A computed minibinder for a UspA domain-containing protein: mutations across a helical, arginine-rich site

The target is a UspA domain-containing protein from the actinobacterium Catellatospora chokoriensis, and the sequence used here may be only one domain of it. The family takes its name from the bacterial universal stress protein A. The binder is a minibinder of 67 residues. Structures and outcomes alike are computed with a structural model; they are plausible, but no experiment has tested them.

Target sequence: MRGLRWKQCEQPVTALRRAAWHGYLAVIAGLAPALRDVSTPDEQVTAEFAALGAHLHVHAGLWGEDGLRLVAVAARADAMFVAGDRTGSMVLTRALARRLFILSRSTPTRSQGGEDRPRPSGAAG
Starting binder sequence: MLTRKELEKLWKELKKAMREAGTDFYDFDDDDFVENFIENVQGNEESLKAVKKAIKKLKKFIKKLKQ

A model of the two together, with the target as the first chain:
């Protein structure tokens, strides 16, 4: 017989998609507008980062390794903001939105390898 | 329960709001984006409420930008 009990009561796929979808919306409608508007008080931006971080942390187990990366990227974007690097914070915030959107998809046939182009060597920057 | 056409209208509202707010952060084909939107929202009341709330927040932000 079996370990059918490895999933307790809910359907993990549904919870995974929903948590990612809500995270995506929080980024594009909450965090990112706060970062774009330079008149937004720093404490409001910090509160948006805290709310996002809490959401990602609570649901990280649903996404496995992607969950750990999401938490780390959000923390880094927050740290960049605190350090005064709004541009870098926004770059990571855009990456968060993209990743959360991808996680919100049903289990698609993700055969596309994403980009073939190596990243530009703009590290000179 | 919303029809596909009603969901497509809601998607267009969300996309328009993101563009006007400057948070339109993706380089996906619109078809892939709209299908993912419909799959997450159709028949899912929590996701639908989250979308409506997001649109409302974006519109409030856009209005602030116009002041």
């Amino acid at each position: 017989m079996r370990g059918l009990r490895w999933k307790q009561c809910e359907q993990p796929v549904t919870a995974l998609r929903r948590a990612a979808w809500h995270g995506y919306l929080a980024v594009i409608a909450g965090l990112a507008p706060a970062l774009r508007d330079v008149s937004t008080p720093d404490e409001q931006v910090t509160a948006e980062f805290a709310a996002l971080g809490a959401h990602l942390h609570v649901h990280a187990g649903l996404w496995g390794e992607d969950g750990l990366r999401l938490v780390a990227v959000a923390a880094r974007a927050d740290a960049m903001f605190v350090a005064g690097d709004r541009t870098g914070s926004m770059v990571l915030t855009r990456a968060l939105a993209r990743r959360l959107f991808i996680l919100s998809r049903s289990t698609p046939t993700r055969s596309q390898g994403g980009e073939d182009r190596p990243r530009p060597s703009g590290a000179a920057g | 329960m919303l029809t596909r056409k009603e969901l497509e209208k809601l998607w267009k509202e969300l996309k328009k709001a993101m563009r006007e707010a400057g948070t339109d952060f993706y380089d996906f084909d619109d078809d892939d984006f709209v299908e993912n939107f419909i799959e997450n929202v159709q028949g899912n009341e929590e996701s639908l409420k989250a979308v409506k709330k997001a649109i409302k927040k974006l519109k409030k932000f856009i209005k602030k930008l116009k002041q």

The site on the target is mostly helical. One stretch presents Arg17, Arg18, Trp21, His22, Tyr24, Leu25, Ile28, Ala29 and Pro33, and a second presents Met90, Arg94, Arg98 and Phe101, with Ser104 and Arg105 close behind. It is therefore a greasy surface edged with positive charge. In the starting design, helix 2 of the binder places Phe37 and Asn40 against target Trp21, helix 3 runs Val51, Ala54, Leu58 and Phe61 along the first stretch, and the loop after helix 1 reaches both stretches. All mutations below are in the binder. Each candidate is compared with the parent, the best design up to that point.

The first candidate carries tryptophan in place of Phe37 and glutamine in place of Asn40, both on helix 2, and is annotated as affinity-preserving by the model. The parent remains the starting design. Phe37 lies against target Trp21, and so does its replacement. Asn40 also touches Trp21 and hydrogen-bonds through its side chain to the backbone of target Ser104; glutamine keeps that bond but rests against Arg17 instead. A plausible reason for the tie is that each swap conserves the chemistry, aromatic for aromatic and amide for amide.

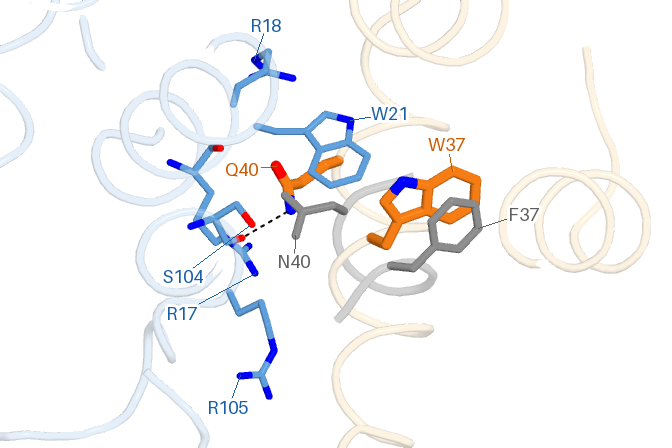
Close-up of tryptophan at position 37 and glutamine at position 40, with the old side chains in gray, the new ones in orange and target residues Arg17, Arg18, Trp21, Ser104 and Arg105 in blue. The close-ups each come from a single predicted structure, whose polar contacts are dashed; some don't hold up in repeat predictions, and the text doesn't count them.

Introducing isoleucine in place of Leu58, on helix 3, is predicted to lower binding to the target. The parent is unchanged. Leu58 sits against target Ile28 and Ala29, whereas isoleucine keeps only the Ala29 contact. The two side chains are equally greasy, so the difference probably lies in shape: isoleucine branches closer to the backbone and seems to fill this spot less well.

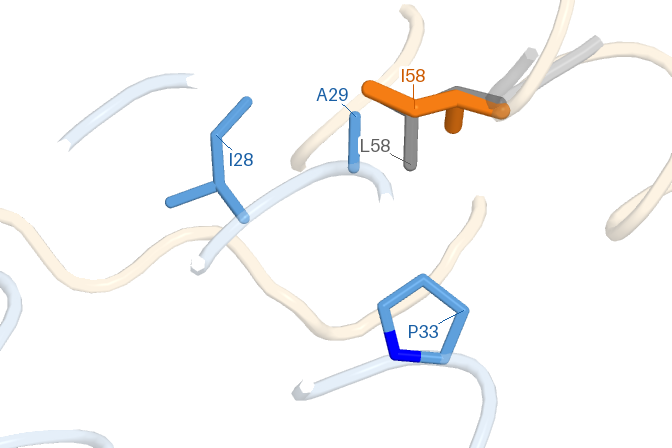
Close-up of isoleucine in place of Leu58, with target residues Ile28, Ala29 and Pro33.

Introduce lysine in place of Ala21, at the end of helix 1, together with aspartate in place of Glu46 on helix 3, and what the model returns is a decline in predicted binding. The parent stands. Residue 21 bonds to target Arg36 through its backbone, and this survives the mutation; residue 46 only grazes target His22 before and after. Binder Phe61 shifts from target Asp37 towards Ala34. These contacts do not explain the loss, and the pair leaves open which mutation is responsible.

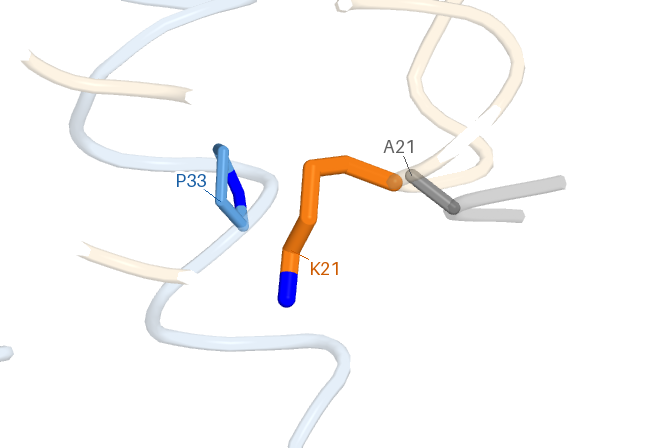
Close-up of lysine in place of Ala21, with target residue Pro33.

Per the model, arginine in place of Leu14, on helix 1, probably lowers affinity for the target, and by a large margin. The parent is kept. Leu14 lies close to target Leu25 and Ile28 with only light contact, while arginine rests against Trp21. The new contact evidently does not compensate. The likely reason is charge: arginine brings a positive group into a greasy part of the interface.

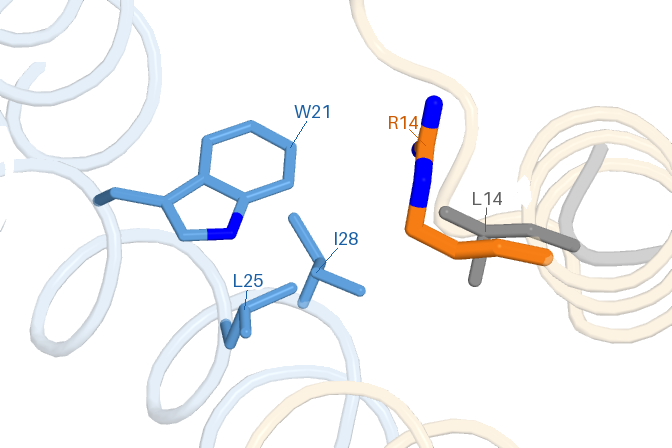
Close-up of arginine in place of Leu14, with target residues Trp21, Leu25 and Ile28.

The next candidate combines proline in place of Gly22, in the loop after helix 1, with glutamate in place of Val51 on helix 3. Its predicted affinity goes down sharply, and the parent does not change. Proline gains contact with target Arg36, and glutamate exchanges the greasy contact of valine with Trp21 for a hydrogen bond, while also touching Leu25. Meanwhile the neighbouring Thr23 loses its hydrogen bond to the backbone of target Ile28 and its contacts with Ile28 and Pro33. Proline's rigidity may disturb this loop, although the two mutations cannot be separated.

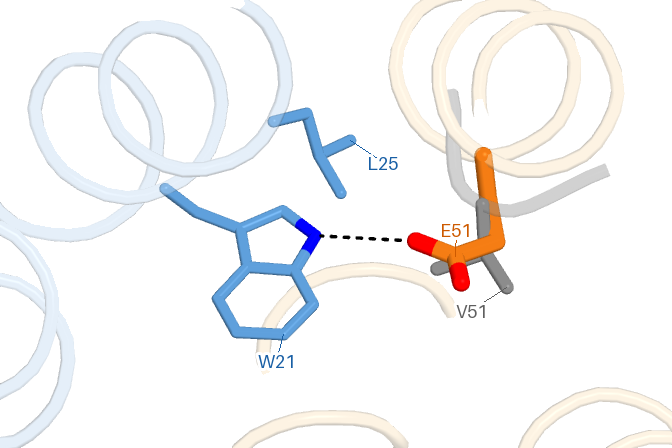
Close-up of glutamate in place of Val51, with target residues Trp21 and Leu25.

The variant with isoleucine in place of Phe28, in the loop, and methionine in place of Val41, on helix 2, is predicted to bind as strongly as the parent, which is retained. Phe28 rests on target Phe101, and isoleucine does the same. Val41 only brushes Trp21, whereas the longer methionine makes fuller contact. Both positions stay greasy against aromatic partners, which may be why the pair is tolerated.

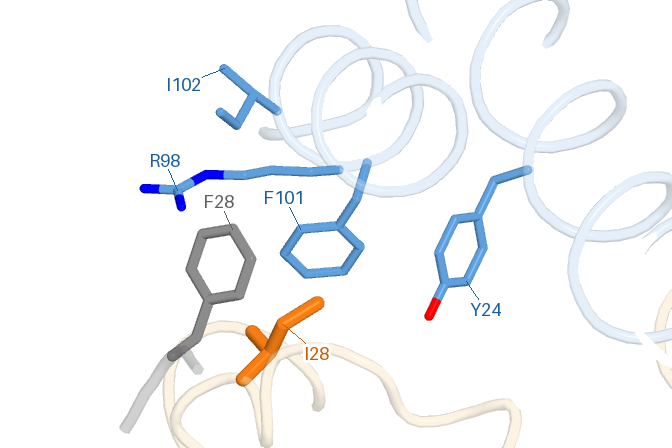
Close-up of isoleucine in place of Phe28, with target residues Tyr24, Arg98, Phe101 and Ile102.

Valine in place of Leu58 returns to the helix 3 position already examined with isoleucine. This variant is annotated as strongly affinity-lowering in the model, and the parent stays as it was. Like isoleucine, valine touches target Ala29 but no longer Ile28; the contact between binder Thr23 and Ile28 goes as well. Valine is smaller than leucine, and the likely cost is greasy surface left uncovered.

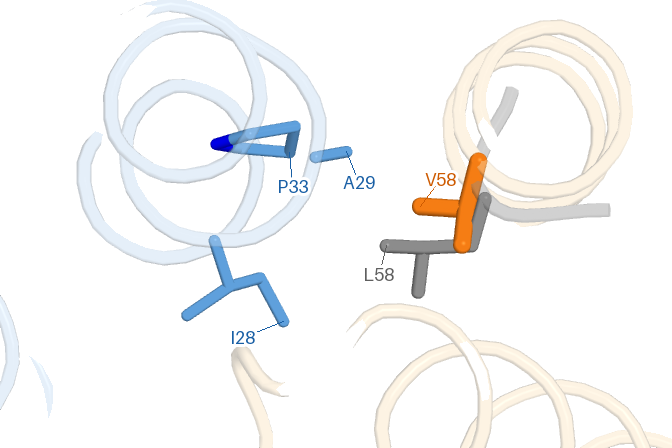
Close-up of valine in place of Leu58, with target residues Ile28, Ala29 and Pro33.

Introducing glutamine in place of Glu39, on helix 2, with proline in place of Leu58, on helix 3, is predicted to lower binding to the target by a large margin. The parent is not replaced. Glutamine gains a hydrogen bond to target Ser106, where Glu39 makes only light contact with Arg17 and Ser106. Proline retains the Ala29 contact and loses Ile28. Since proline fits poorly within a helix, it may distort helix 3, but the share owed to each mutation is unknown.

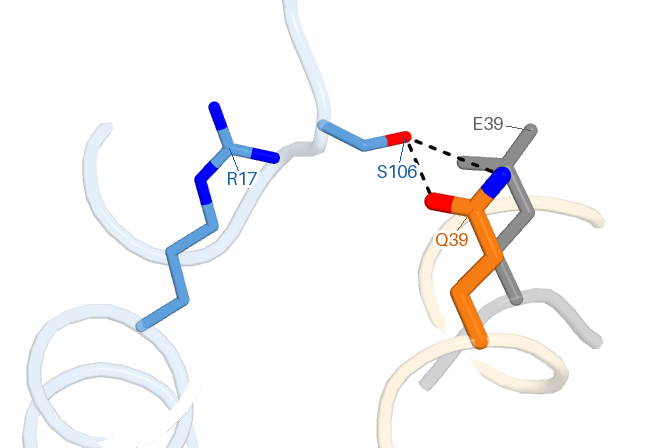
Close-up of glutamine in place of Glu39, with target residues Arg17 and Ser106.

Introduce leucine in place of Glu39 and alanine in place of Asn40, neighbours on helix 2, and what you get is a large predicted decline in binding. The parent holds. The model does not settle on a reliable placement for this variant, so its new contacts cannot be read. What is removed is clearer: an acidic group near target Arg17, and the amide that bonds to the backbone of Ser104. Losing both polar groups may weaken the predicted docking, with no way to divide the effect.

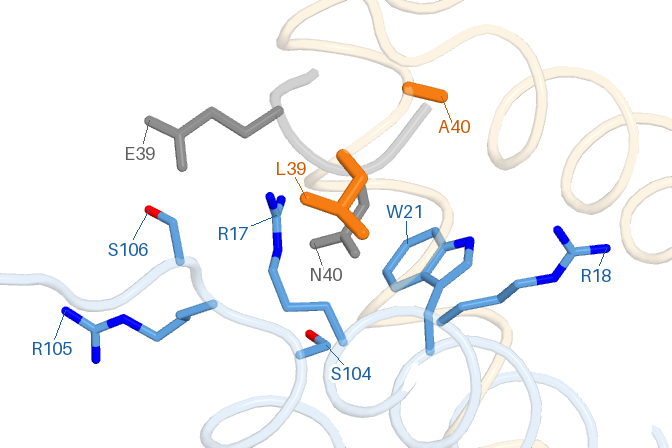
Close-up of leucine at position 39 and alanine at position 40, the variant being laid onto the earlier design's pose, with target residues Arg17, Arg18, Trp21, Ser104, Arg105 and Ser106.

Per the model, serine in place of Asn44, in the loop between helices 2 and 3, probably boosts affinity for the target. This candidate becomes the new parent. Asn44 makes slight contact with target Arg18, and serine settles more fully against it. As the only mutation, serine can be credited with the predicted gain; its smaller size may allow a closer fit beside the arginine, though one modest contact is thin evidence for a mechanism.

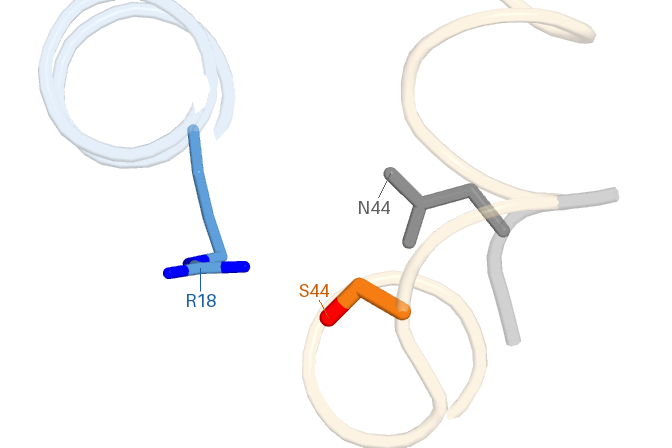
Close-up of serine in place of Asn44, with target residue Arg18.

With Ser44 in place, the next candidate adds tryptophan in place of Phe28 and tyrosine in place of Val51. Its predicted affinity goes down, and the Ser44 design remains the parent. Tryptophan still lies on target Phe101, and tyrosine keeps Trp21 while adding Leu25. Elsewhere, binder Asp27 loses its salt bridge with target Arg98, and Val41 leaves Trp21. The direct contacts thus look no poorer; the extra bulk may be hard to accommodate, but neither mutation can be singled out.

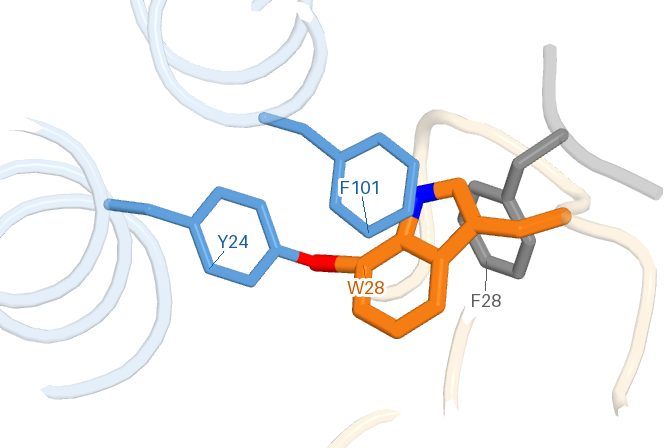
Close-up of tryptophan in place of Phe28, with target residues Tyr24 and Phe101.

The variant with lysine in place of Glu8, on helix 1, and proline in place of Gln42, in the loop after helix 2, is predicted to bind the target less strongly than the parent, which is kept. Neither original residue has a lasting contact with the target, and only proline gains one, a faint touch on Thr14. The more telling change is indirect: binder Glu39 loses its salt bridge with target Arg17. Losing that charge pairing may account for part of the decline, whichever mutation causes it.

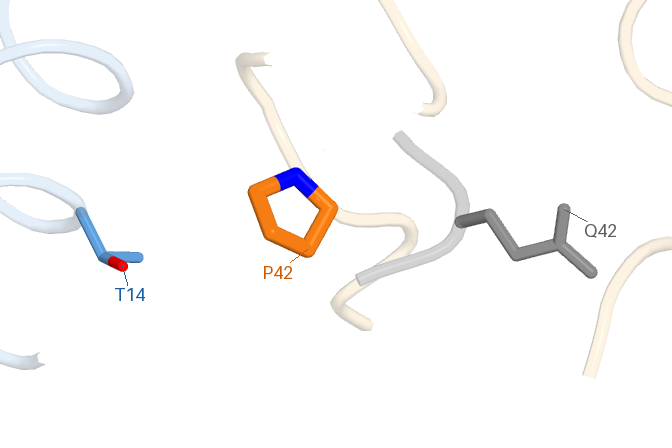
Close-up of proline in place of Gln42, the old binder being laid onto the new pose, with target residue Thr14.

Alanine in place of Ser47, on helix 3, is annotated as affinity-preserving in the model. The parent does not change. Ser47 hydrogen-bonds to target His22, and alanine makes no steady contact at all. The salt bridges from binder Asp27 to Arg98 and from Asp32 to Arg105 also disappear, while Leu14 moves onto Trp21. That new greasy contact may offset the lost polar ones.

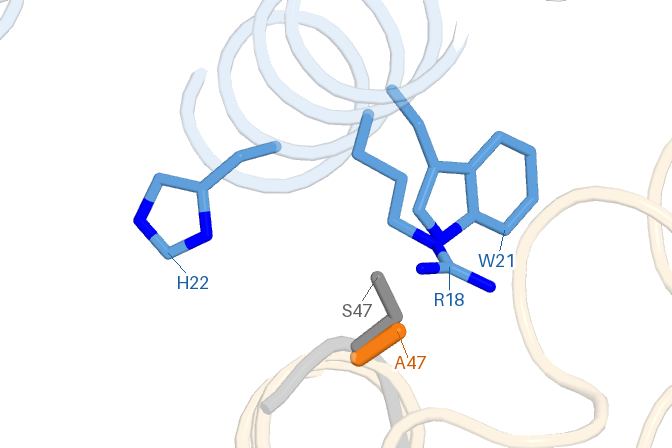
Close-up of alanine in place of Ser47, with target residues Arg18, Trp21 and His22.

Introducing glycine in place of Asn40, on helix 2, is predicted to lower binding to the target, and the parent stands. Here position 40 is tested alone. Glycine has no side chain with which to cover target Trp21 or to bond to the backbone of Ser104, and both contacts vanish. Binder Asn36 also loses its contacts with Phe101 and Ser104. The simplest inference is that the amide side chain of Asn40 contributes to the predicted binding.

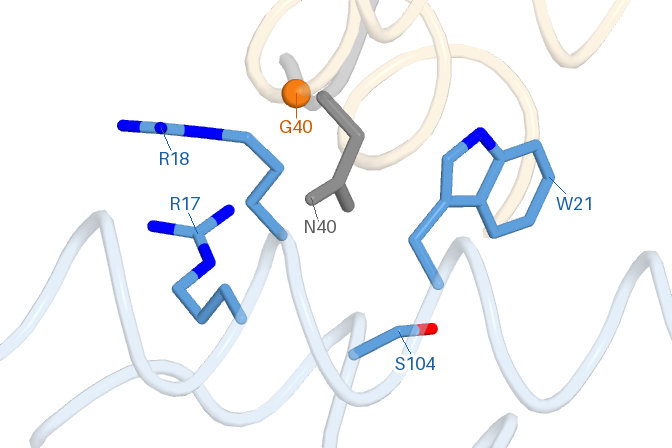
Close-up of glycine in place of Asn40, with target residues Arg17, Arg18, Trp21 and Ser104.

Introduce serine in place of Phe33, in the loop before helix 2, with phenylalanine in place of Val51, on helix 3, and what you get is a predicted decline in binding. The parent is retained. Phe33 lies among target Trp21, Tyr24 and Phe101; serine has only a faint contact with Phe101. Phenylalanine at 51 keeps Trp21 and adds Leu25. Removing an aromatic side chain from an aromatic cluster is a reasonable explanation, but the pairing keeps it tentative.

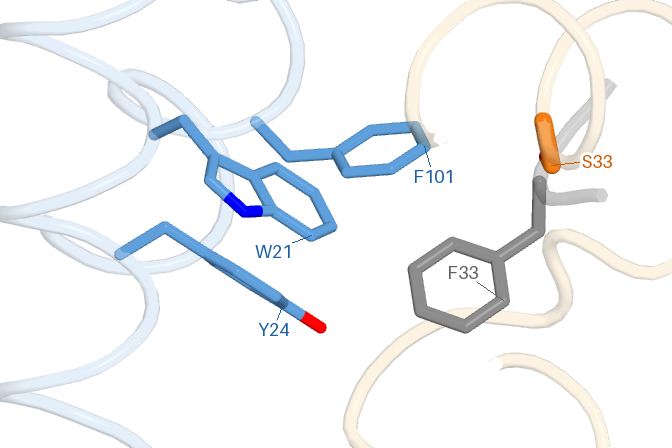
Close-up of serine in place of Phe33, with target residues Trp21, Tyr24 and Phe101.

Per the model, leucine in place of Glu39 combined with glycine in place of Leu58 probably lowers affinity for the target, again by a large margin. The parent remains. Leucine rests against target Arg17 but cannot form the salt bridge that Glu39 makes there, and glycine drops the contacts with Ile28 and Ala29 altogether. One charge pairing and one greasy contact are lost together, and either loss may contribute.

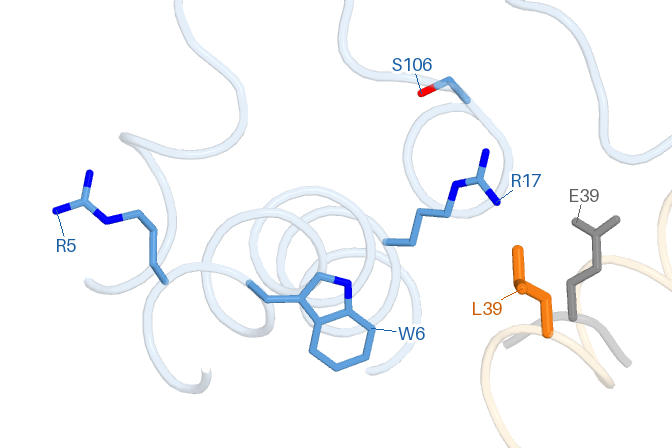
Close-up of leucine in place of Glu39, with target residues Arg5, Trp6, Arg17 and Ser106.

Two neighbours on helix 3 change in the next candidate, with leucine in place of Ala50 and threonine in place of Val51. Its predicted affinity goes up, and it becomes the parent. Ala50 has only slight contact with target His22 and Leu25, while leucine lies firmly on His22. Threonine gives up valine's greasy contact with Trp21 for a hydrogen bond to the same residue. The salt bridges of binder Asp27 and Asp32 are lost, yet Leu14 reaches Trp21 and Tyr26 reaches Arg98 and Phe101. Greater greasy coverage by Leu50 may help, but the gain belongs to the pair.

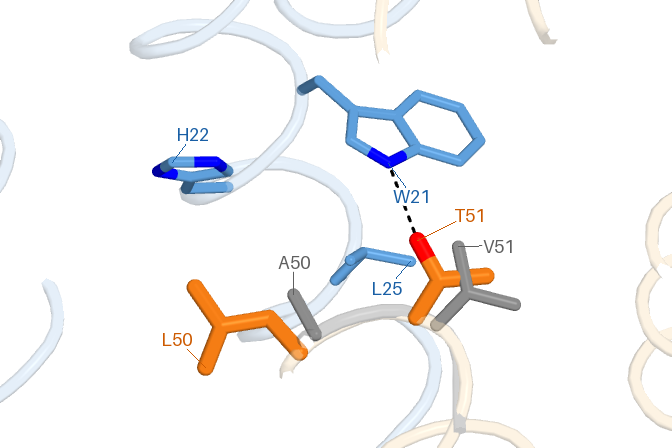
Close-up of leucine in place of Ala50 and threonine in place of Val51, with target residues Trp21, His22 and Leu25.

The variant with tryptophan in place of Phe61, on helix 3, is predicted to bind as strongly as the parent, which is not replaced. Phe61 lies against target Pro33 and Asp37. Tryptophan keeps both, adds Ala34, and forms a side-chain hydrogen bond to the backbone of Ala29. These additions bring no predicted gain, and the contacts do not say why; the preserved aromatic character at least fits the tie.

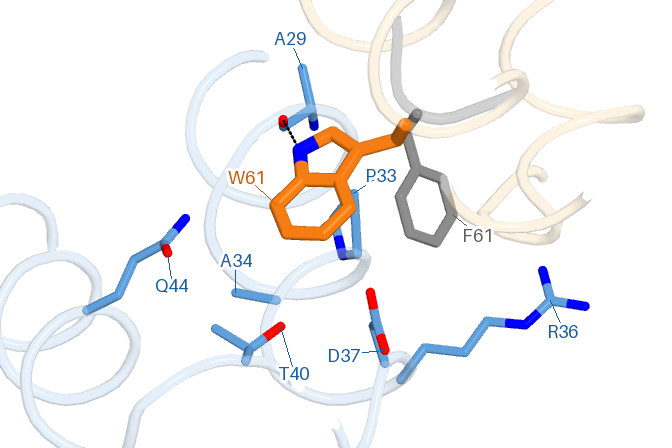
Close-up of tryptophan in place of Phe61, with target residues Ala29, Pro33, Ala34, Arg36, Asp37, Thr40 and Gln44.

The best design overall is therefore the starting binder with Ser44, Leu50 and Thr51. It is predicted to bind better than the start, with a confidently modelled interface.

Final binder sequence: MLTRKELEKLWKELKKAMREAGTDFYDFDDDDFVENFIENVQGSEESLKLTKKAIKKLKKFIKKLKQ

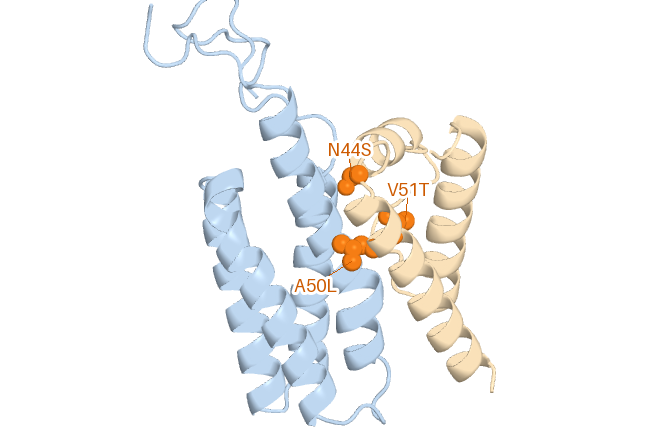
The whole final complex, with the target in pale blue, the binder in pale orange and the side chains that differ from the start shown as orange spheres.

Taken together, the predictions favor a binder that covers the target's greasy helical surface closely and meets its polar rim with matched groups. The clearest requirement is leucine at position 58, against target Ile28 and Ala29: isoleucine and valine each lose ground alone, and proline and glycine appear only in pairs that fare much worse. Position 14 should stay greasy, since arginine there is predicted to be strongly unfavorable.

Around target Trp21, position 40 favors an amide side chain. Glycine alone is predicted to be costly, whereas glutamine is tolerated alongside tryptophan at 37. Position 37 itself is aromatic in every design, and position 61 accepts either phenylalanine or tryptophan. An aromatic residue at 33 also seems useful, though its replacement is seen only in a pair. At position 28, isoleucine is tolerated with methionine at 41, while tryptophan occurs only in a pair that scores lower in the model.

An acidic residue at 39 suits target Arg17, but every replacement there comes with a second mutation, so its own weight is uncertain. Small serine at 44, beside Arg18, is favored on its own evidence. Leucine at 50 with threonine at 51 is favored as a pair; glutamate, tyrosine and phenylalanine at 51 all occur in pairs predicted to be weaker.

The predictions advise against placing charge in the greasy core, trimming side chains that cover it, or putting proline in helix 3 or the loop at 22, the advice on proline carrying the doubt that paired mutations leave. They also caution against counting contacts as if all were equal: the hydrogen bond from Ser47 to His22 appears dispensable, and the salt bridges of Asp27 and Asp32 are absent from the best design.